Mutations in a minibinder designed against an XRE family transcriptional regulator

The target was an XRE family transcriptional regulator from the Microgenomates group, or possibly one domain of it.

Target sequence: MNKQKLYTFDEDFKKRLEDPKFKKEWDKSEPERLLGHSLMEMIIKRKTDYKKLAKKTKISEETIGDIILGFTNPKLSLLKKLASSLDSKLVLRFE

Starting binder sequence: MKHYESYEDLTAEERSAFPFIVRQPFFTKDEDLIRRQTARLLEKAEVPDEDVLVVVQDDDGDDGGASGRLFLFASEDAAMRFYAVVSQ

The predicted pose of the binder on its target:
């Protein structure tokens, strides 16, 4: 069937999370991915970008991007700097 | 992988062949960094270059400083693997 509208995966993903089997597999996601997603959400909320964060934290844009995209496993001290520059509190839980 | 400056630059054939779309913001305007991160994301998602098209979407409608990219996939499986890599 020819789809006339642009289909976005974001809407499909939200529907997939209603499926208990899919949600169970998604919840096994690596903590690095969750960290990156949380940082990305905060960058959007604070209306900032990698360059502004790099200036405030003295962390390179590439390192910030790598953390957000889940390519690297940063030290907690670096995460504290990022949280502080985003006026945010770093909260960690073992569940 | 092929890069397009806008969605309108795609042919009707290309749009039909690559119907599964994931948006990925890059919070930088450094195009070289975006291309390196794109290559790493696709490699991690195990998506061959021929199975994806990348489209610039600078009009994200937000003052977040984002340079948007649309990733168009030929298969739902490739789109799902990519989405799992990039986090929502």
């Amino acid at each position: 069937m020819n789809k006339q509208k642009l289909y976005t995966f974001d809407e499909d993903f939200k529907k997939r999370l209603e499926d208990p089997k899919f949600k169970k597999e998604w919840d096994k996601s690596e903590p690095e991915r969750l960290l990156g997603h949380s940082l990305m959400e905060m960058i959007i909320k604070r209306k900032t970008d990698y360059k502004k964060l790099a200036k405030k934290t003295k962390i390179s844009e590439e390192t910030i991007g790598d953390i957000i995209l889940g390519f690297t496993n940063p030290k907690l001290s670096l995460l504290k700097k990022l949280a502080s520059s985003l006026d945010s509190k770093l909260v960690l839980r073992f569940e | 992988m092929k890069h397009y400056e806008s969605y309108e630059d795609l042919t009707a054939e290309e749009r039909s062949a690559f119907p599964f779309i994931v948006r990925q913001p890059f919070f930088t305007k450094d195009e070289d960094l975006i291309r390196r991160q794109t290559a790493r994301l696709l490699e991690k998602a195990e998506v061959p270059d021929e199975d994806v098209l990348v489209v610039v979407q600078d009009d994200d409608g937000d003052d977040g400083g984002a340079s948007g990219r649309l990733f168009l996939f030929a298969s739902e499986d490739a789109a799902m693997r990519f989405y799992a890599v990039v986090s929502q």

All structures and outcomes described here came from prediction, and no affinity was measured.

Variant 1. Q37N, G64L and Q88A were together computed to be neutral relative to the parent sequence, here the starting binder. Binder Q37, in helix 2, had packed against target L69, and asparagine shortened its reach. Binder loop residues G64 and Q88 had only grazed the target. The variant could not be placed reliably, so its contacts were unknown, and it was not kept.

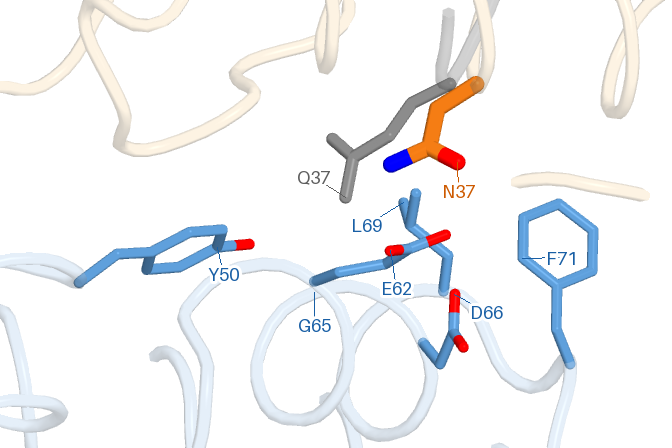
Binder Q37N near target G65, D66, L69 and F71, with the old side chain gray, the new one orange and target residues blue. Each close-up shows one of several predicted models, with close polar atoms joined by dashes; the text goes by what most predictions agree on, which may be fewer bonds.

Variant 2. The combination of F26W, L33V and Y83D was computed to be unfavorable and was discarded. Binder Y83, in helix 3, had rested on target F9 and F13, and a charged aspartate was probably a poor partner for those rings. Valine shortened binder L33, which had lain against target E61 and E62 from helix 2, while binder F26 in strand 2 had only brushed target L69. No dependable model of the complex emerged to separate these effects.

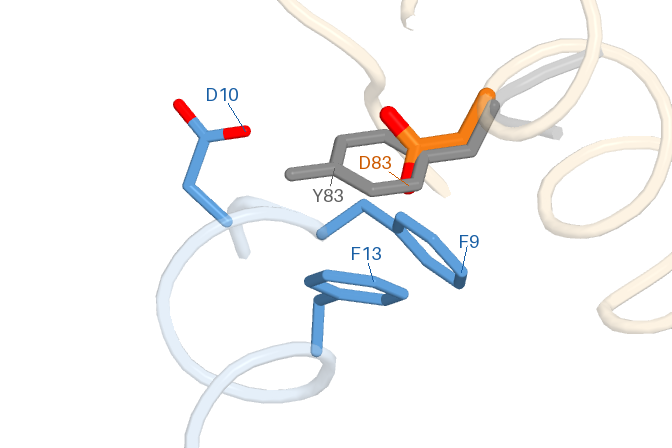
Binder Y83D, overlaid on the parent pose, near target F9, D10 and F13.

Variant 3. With F27L, L33R and Y83V, the computed result was unfavorable, and the parent sequence stood. Binder loop residue F27 had packed against target M40, I43, I44 and Y50. Arginine at binder position 33 might have paired with target E61 or E62, but the pose was too uncertain to show this. Valine at binder position 83 was hydrophobic but perhaps too small to cover target F9 and F13.

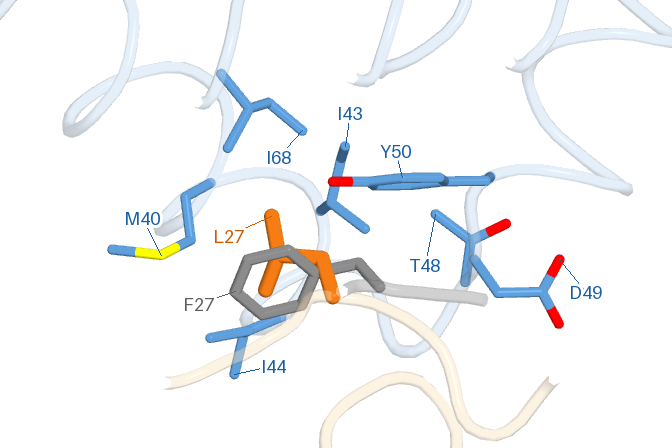
Binder F27L near target M40, I43, I44 and Y50.

Variant 4. F20M, E76M and Y83E were computed to be unfavorable as a set and were dropped. Binder F20, in strand 2, had made no persistent contact. Binder E76, in helix 3, had formed a salt bridge with target R16 while sitting near the like-charged target D12, and methionine could provide neither attraction nor repulsion by charge. Losing the ring of binder Y83 was again a plausible cause, although the binding mode was unresolved.

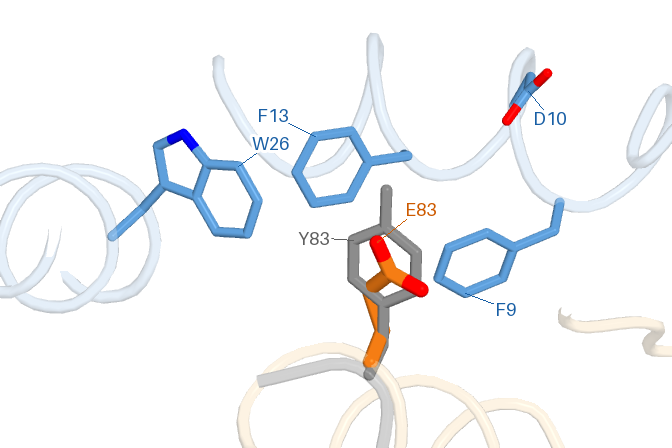
Binder Y83E near target F9, D10 and F13.

Variant 5. A variant carrying L33Y, R36L and D63S was computed to be unfavorable and was not retained. Leucine could not reproduce the salt bridge from binder R36, in helix 2, to target E62, and tyrosine added bulk beside the same glutamate. Binder loop residue D63 had no lasting contact. The helix mutations were therefore the likelier causes, but no reliable pose confirmed this.

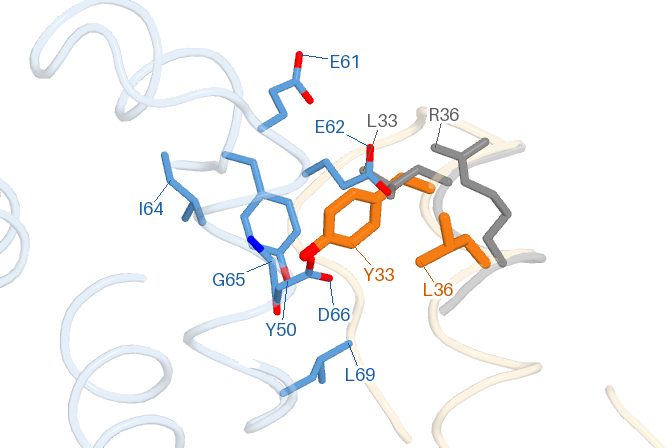
Binder L33Y and R36L, overlaid on the parent pose, near target E61, E62 and G65.

Variant 6. R40L, E76F and M80K gave an unfavorable computed outcome, leaving the parent sequence unchanged. Binder R40, in helix 2, had paired with target D66 and packed against target F71, and leucine lacked the charge for the first role. Phenylalanine likewise could not pair with target R16. Lysine put a positive charge at binder position 80 in helix 3, where methionine had touched target F9 and R16. Any of these could have mattered, and the variant's placement was uncertain.

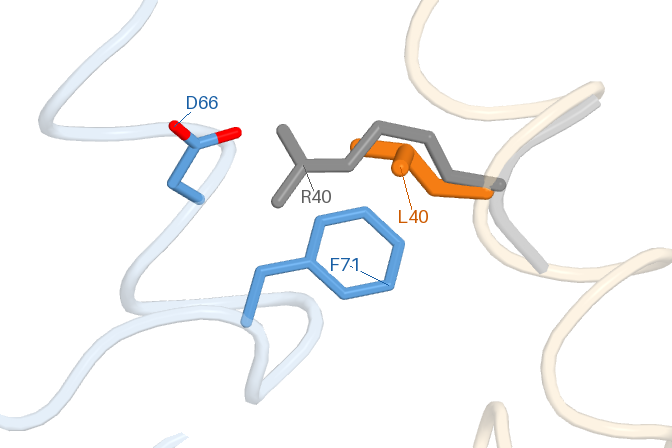
Binder R40L, overlaid on the parent pose, near target D66 and F71.

Variant 7. I21V was computed to make essentially no difference and was not adopted. In binder strand 2, valine still packed against target L6, suggesting that either branched side chain sufficed. The backbone hydrogen bond to target F9 was no longer seen. Elsewhere, binder D77 gained a salt bridge with target R16, and binder M80 reached target D12 and F13.

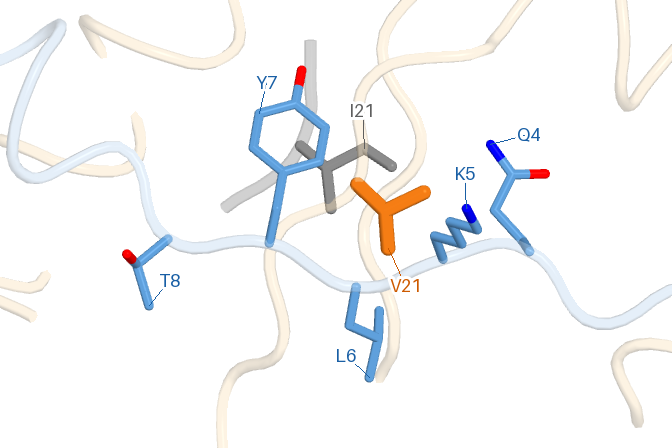
Binder I21V near target K5, L6 and Y7.

Variant 8. Introducing Y7A, L33Y and L41F was computed to be unfavorable, so the variant was set aside. Alanine removed the binder loop ring that had touched target L6. The other two mutations enlarged helix 2 leucines facing target E61 and E62 (binder L33) and target F71 (binder L41). Crowding was possible, but could not be checked without a trustworthy pose.

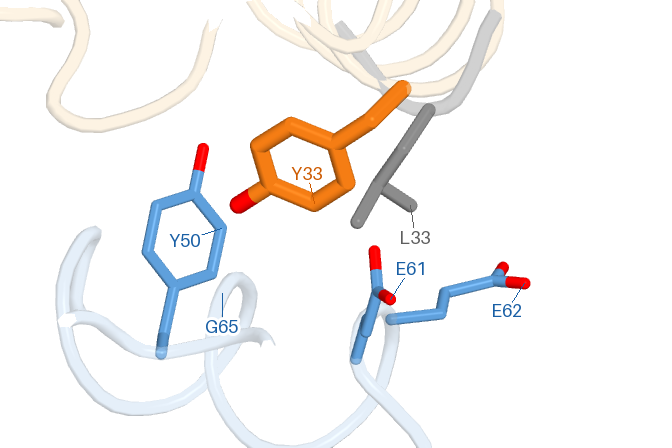
Binder L33Y near target Y50, E61, E62 and G65.

Variant 9. F26Y, L41A and S87D were jointly computed to be unfavorable and were not carried forward. Alanine probably gave up the packing of binder L41 against target F71. Binder F26 and loop residue S87 had made only glancing contact with target L69 and R33, respectively. The prediction left open how the new side chains sat.

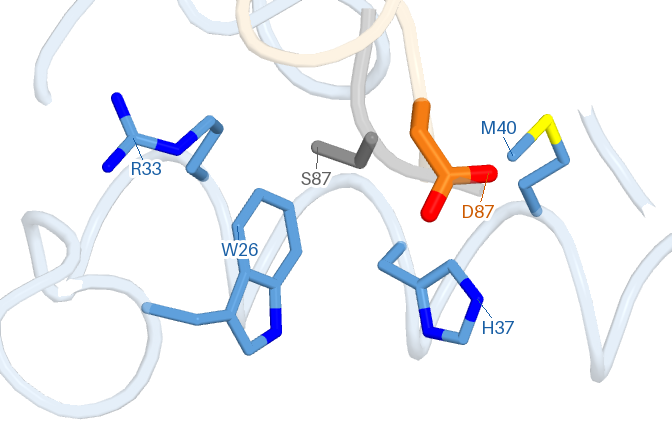
Binder S87D, overlaid on the parent pose, near target W26, R33, H37 and M40.

Variant 10. F27L alone was computed to be neutral and was not kept. The pose was uncertain, so it was unclear whether leucine preserved the packing against target M40, I43, I44 and Y50 or the backbone hydrogen bond to Y50. The ring nevertheless seemed dispensable, which pointed to L33R, Y83V or the combination as the problem in variant 3.

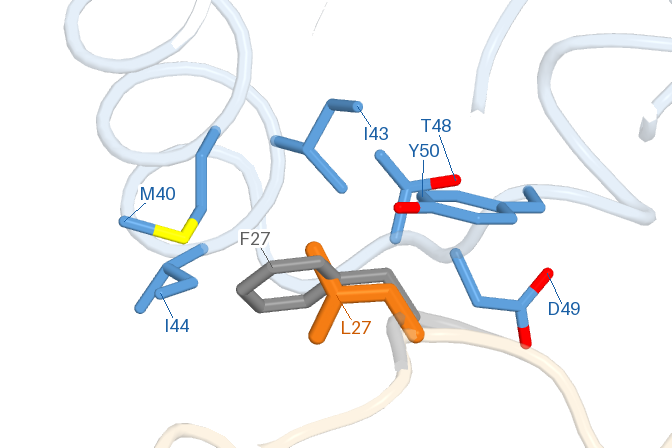
Binder F27L near target M40, I43, I44 and Y50.

Variant 11. E76K was computed to be favorable, and this variant became the parent sequence. Glutamate had paired with target R16 while lying close to target D12, whereas lysine formed a salt bridge with D12. Binder M80 also gained packing against target F13. The charge reversal apparently helped by removing a repulsion while still providing an ion pair.

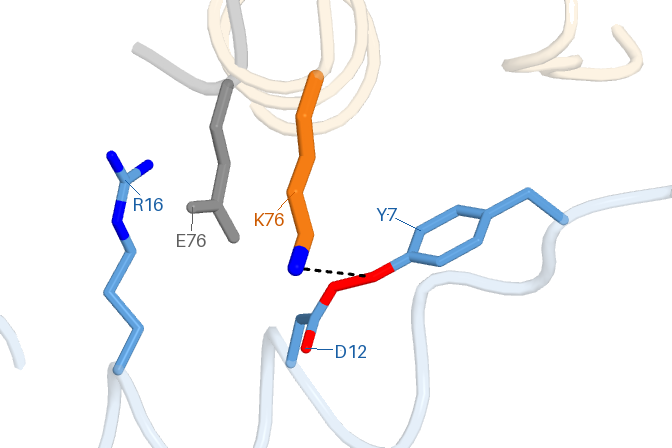
Binder E76K near target Y7, D12 and R16.

Variant 12. For Y7F, the computed effect was negligible, and tyrosine was retained. In the new parent sequence, binder Y7 had no persistent target contact, and phenylalanine made none either. The hydroxyl thus appeared to contribute little.

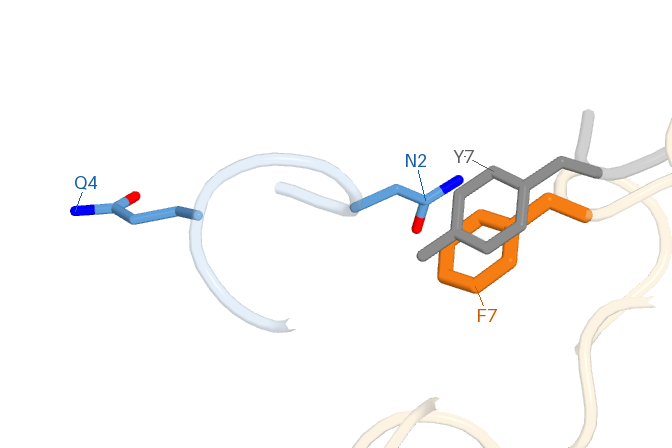
Binder Y7F with target N2 and Q4.

Variant 13. Q37L, K44V and A79L were computed to be strongly unfavorable and were rejected. Binder A79, in helix 3, had packed against target F9, perhaps leaving no room for leucine. In binder helix 2, Q37 had touched target L69, and K44 had skimmed target G70 and F71. No credible pose was obtained to locate the cause, but added hydrophobicity was evidently not enough.

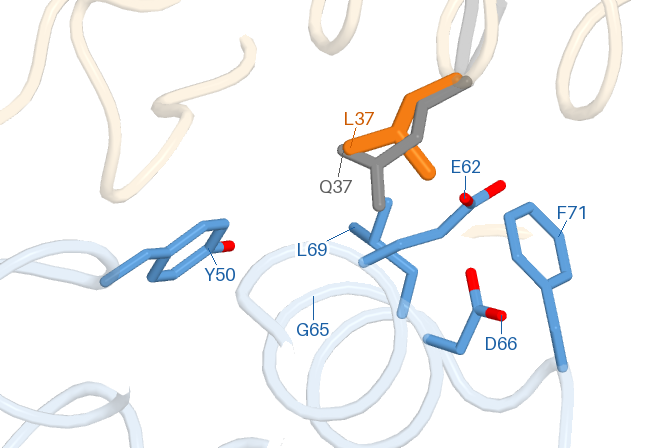
Binder Q37L, overlaid on the parent pose, near target G65, D66, L69 and F71.

Variant 14. M80L, A84S and S87P were computed to be strongly favorable, and all three entered the parent sequence. Binder L80 kept contact with target F9, D12 and F13 but not R16. Binder S84, in helix 3, packed against target W26, which alanine had scarcely reached. Binder P87 met target M40, I68 and L69, whereas serine had only skirted target W26 and R33. Binder Q88 gained packing against target W26 and a backbone hydrogen bond to target H37, and binder Q37 reached target F71. Proline may have steadied the binder's tail against a hydrophobic surface, although no mutation was tested separately.

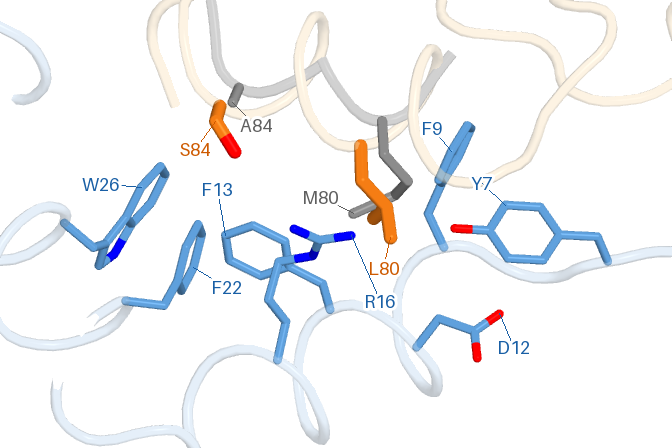
Binder M80L and A84S near target F9, D12, F13, F22 and W26.

Variant 15. The computed effect of Q24W, Q57D and V86I was favorable, giving a new parent sequence. In binder strand 2, glutamine had hardly reached target L69, whereas tryptophan packed against target M40, I68 and L69. Binder positions 57 (strand 3) and 86 (loop) had no stable contact before or after, making the large nonpolar ring the likeliest contributor. Binder F26 gained a backbone hydrogen bond to target Y50. These gains apparently outweighed binder D30 approaching the like-charged target E61, and the loss of packing by binder F20 on target Y7 and binder Q37 on target F71.

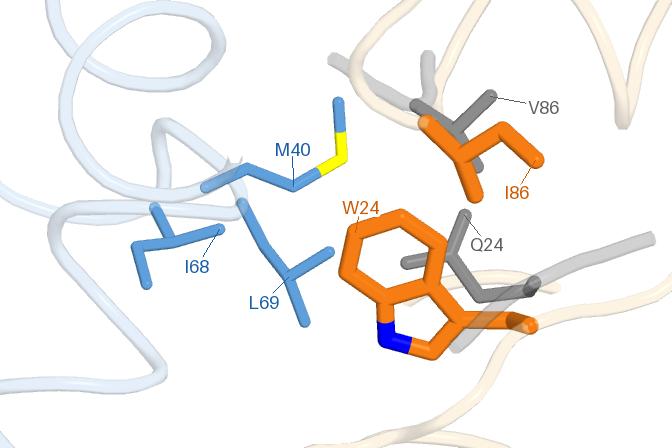
Binder Q24W and V86I with target M40, I68 and L69.

Variant 16. Four loop mutations, F27G, E46N, D63G and A74P, were computed to be favorable and were kept. Binder G27 retained the backbone hydrogen bond to target Y50 but lost all the packing of phenylalanine. Binder position 63 lost a marginal contact with target K52, and positions 46 and 74 had no consistent contact in either form. Binder Q37 regained target F71, while binder F26 lost its hydrogen bond and binder P87 left target M40. The contacts did not explain the improvement, which may have reflected altered loop conformations.

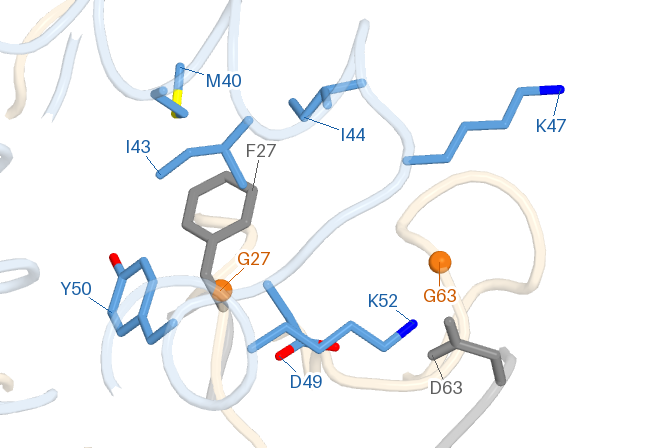
Binder F27G and D63G near target M40, I43, I44, Y50 and K52.

Variant 16 was the best design overall. It combined the mutations of variants 11, 14, 15 and 16, was computed to be far more favorable than the starting binder, and had a confidently predicted interface.

Final binder sequence: MKHYESYEDLTAEERSAFPFIVRWPFGTKDEDLIRRQTARLLEKANVPDEDVLVVVDDDDGDGGGASGRLFLFPSKDAALRFYSVIPQ

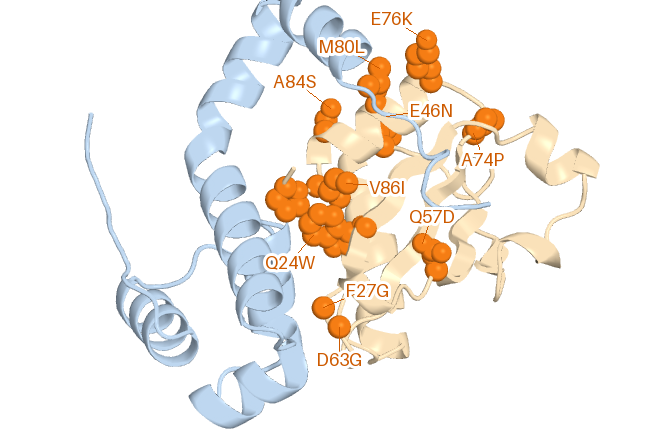
The final complex, with the target pale blue, the binder pale orange and side chains that differ from the start as orange spheres.

The predictions favored nonpolar cover for two target surfaces. Target F9 and F13 were met by binder L80 and the aromatic Y83, with V22 and the small A79 also on F9. Target M40, I68 and L69 accepted a large ring at binder position 24, with binder P87 also on I68 and against target R33, G36 and H37. Nearby, the small binder S84 rested on target F22. Along helix 2, the models supported leucines at binder positions 33 and 41, and a glutamine at 37 that packed against target L69 and F71 and hydrogen-bonded to target D66.

Positive side chains suited the acidic sites, with binder K76 facing target D12 and binder R36 facing target E62. Binder R40 ended up packing against target F71 and hydrogen-bonding to its backbone. Binder position 27 bonded to target Y50 through its backbone and needed no ring. The predictions argued against an acid at binder position 76. More tentatively, because these mutations came only in groups, they disfavored replacing binder L33, L41 or Y83, removing either arginine, placing a charge at position 80, or enlarging A79.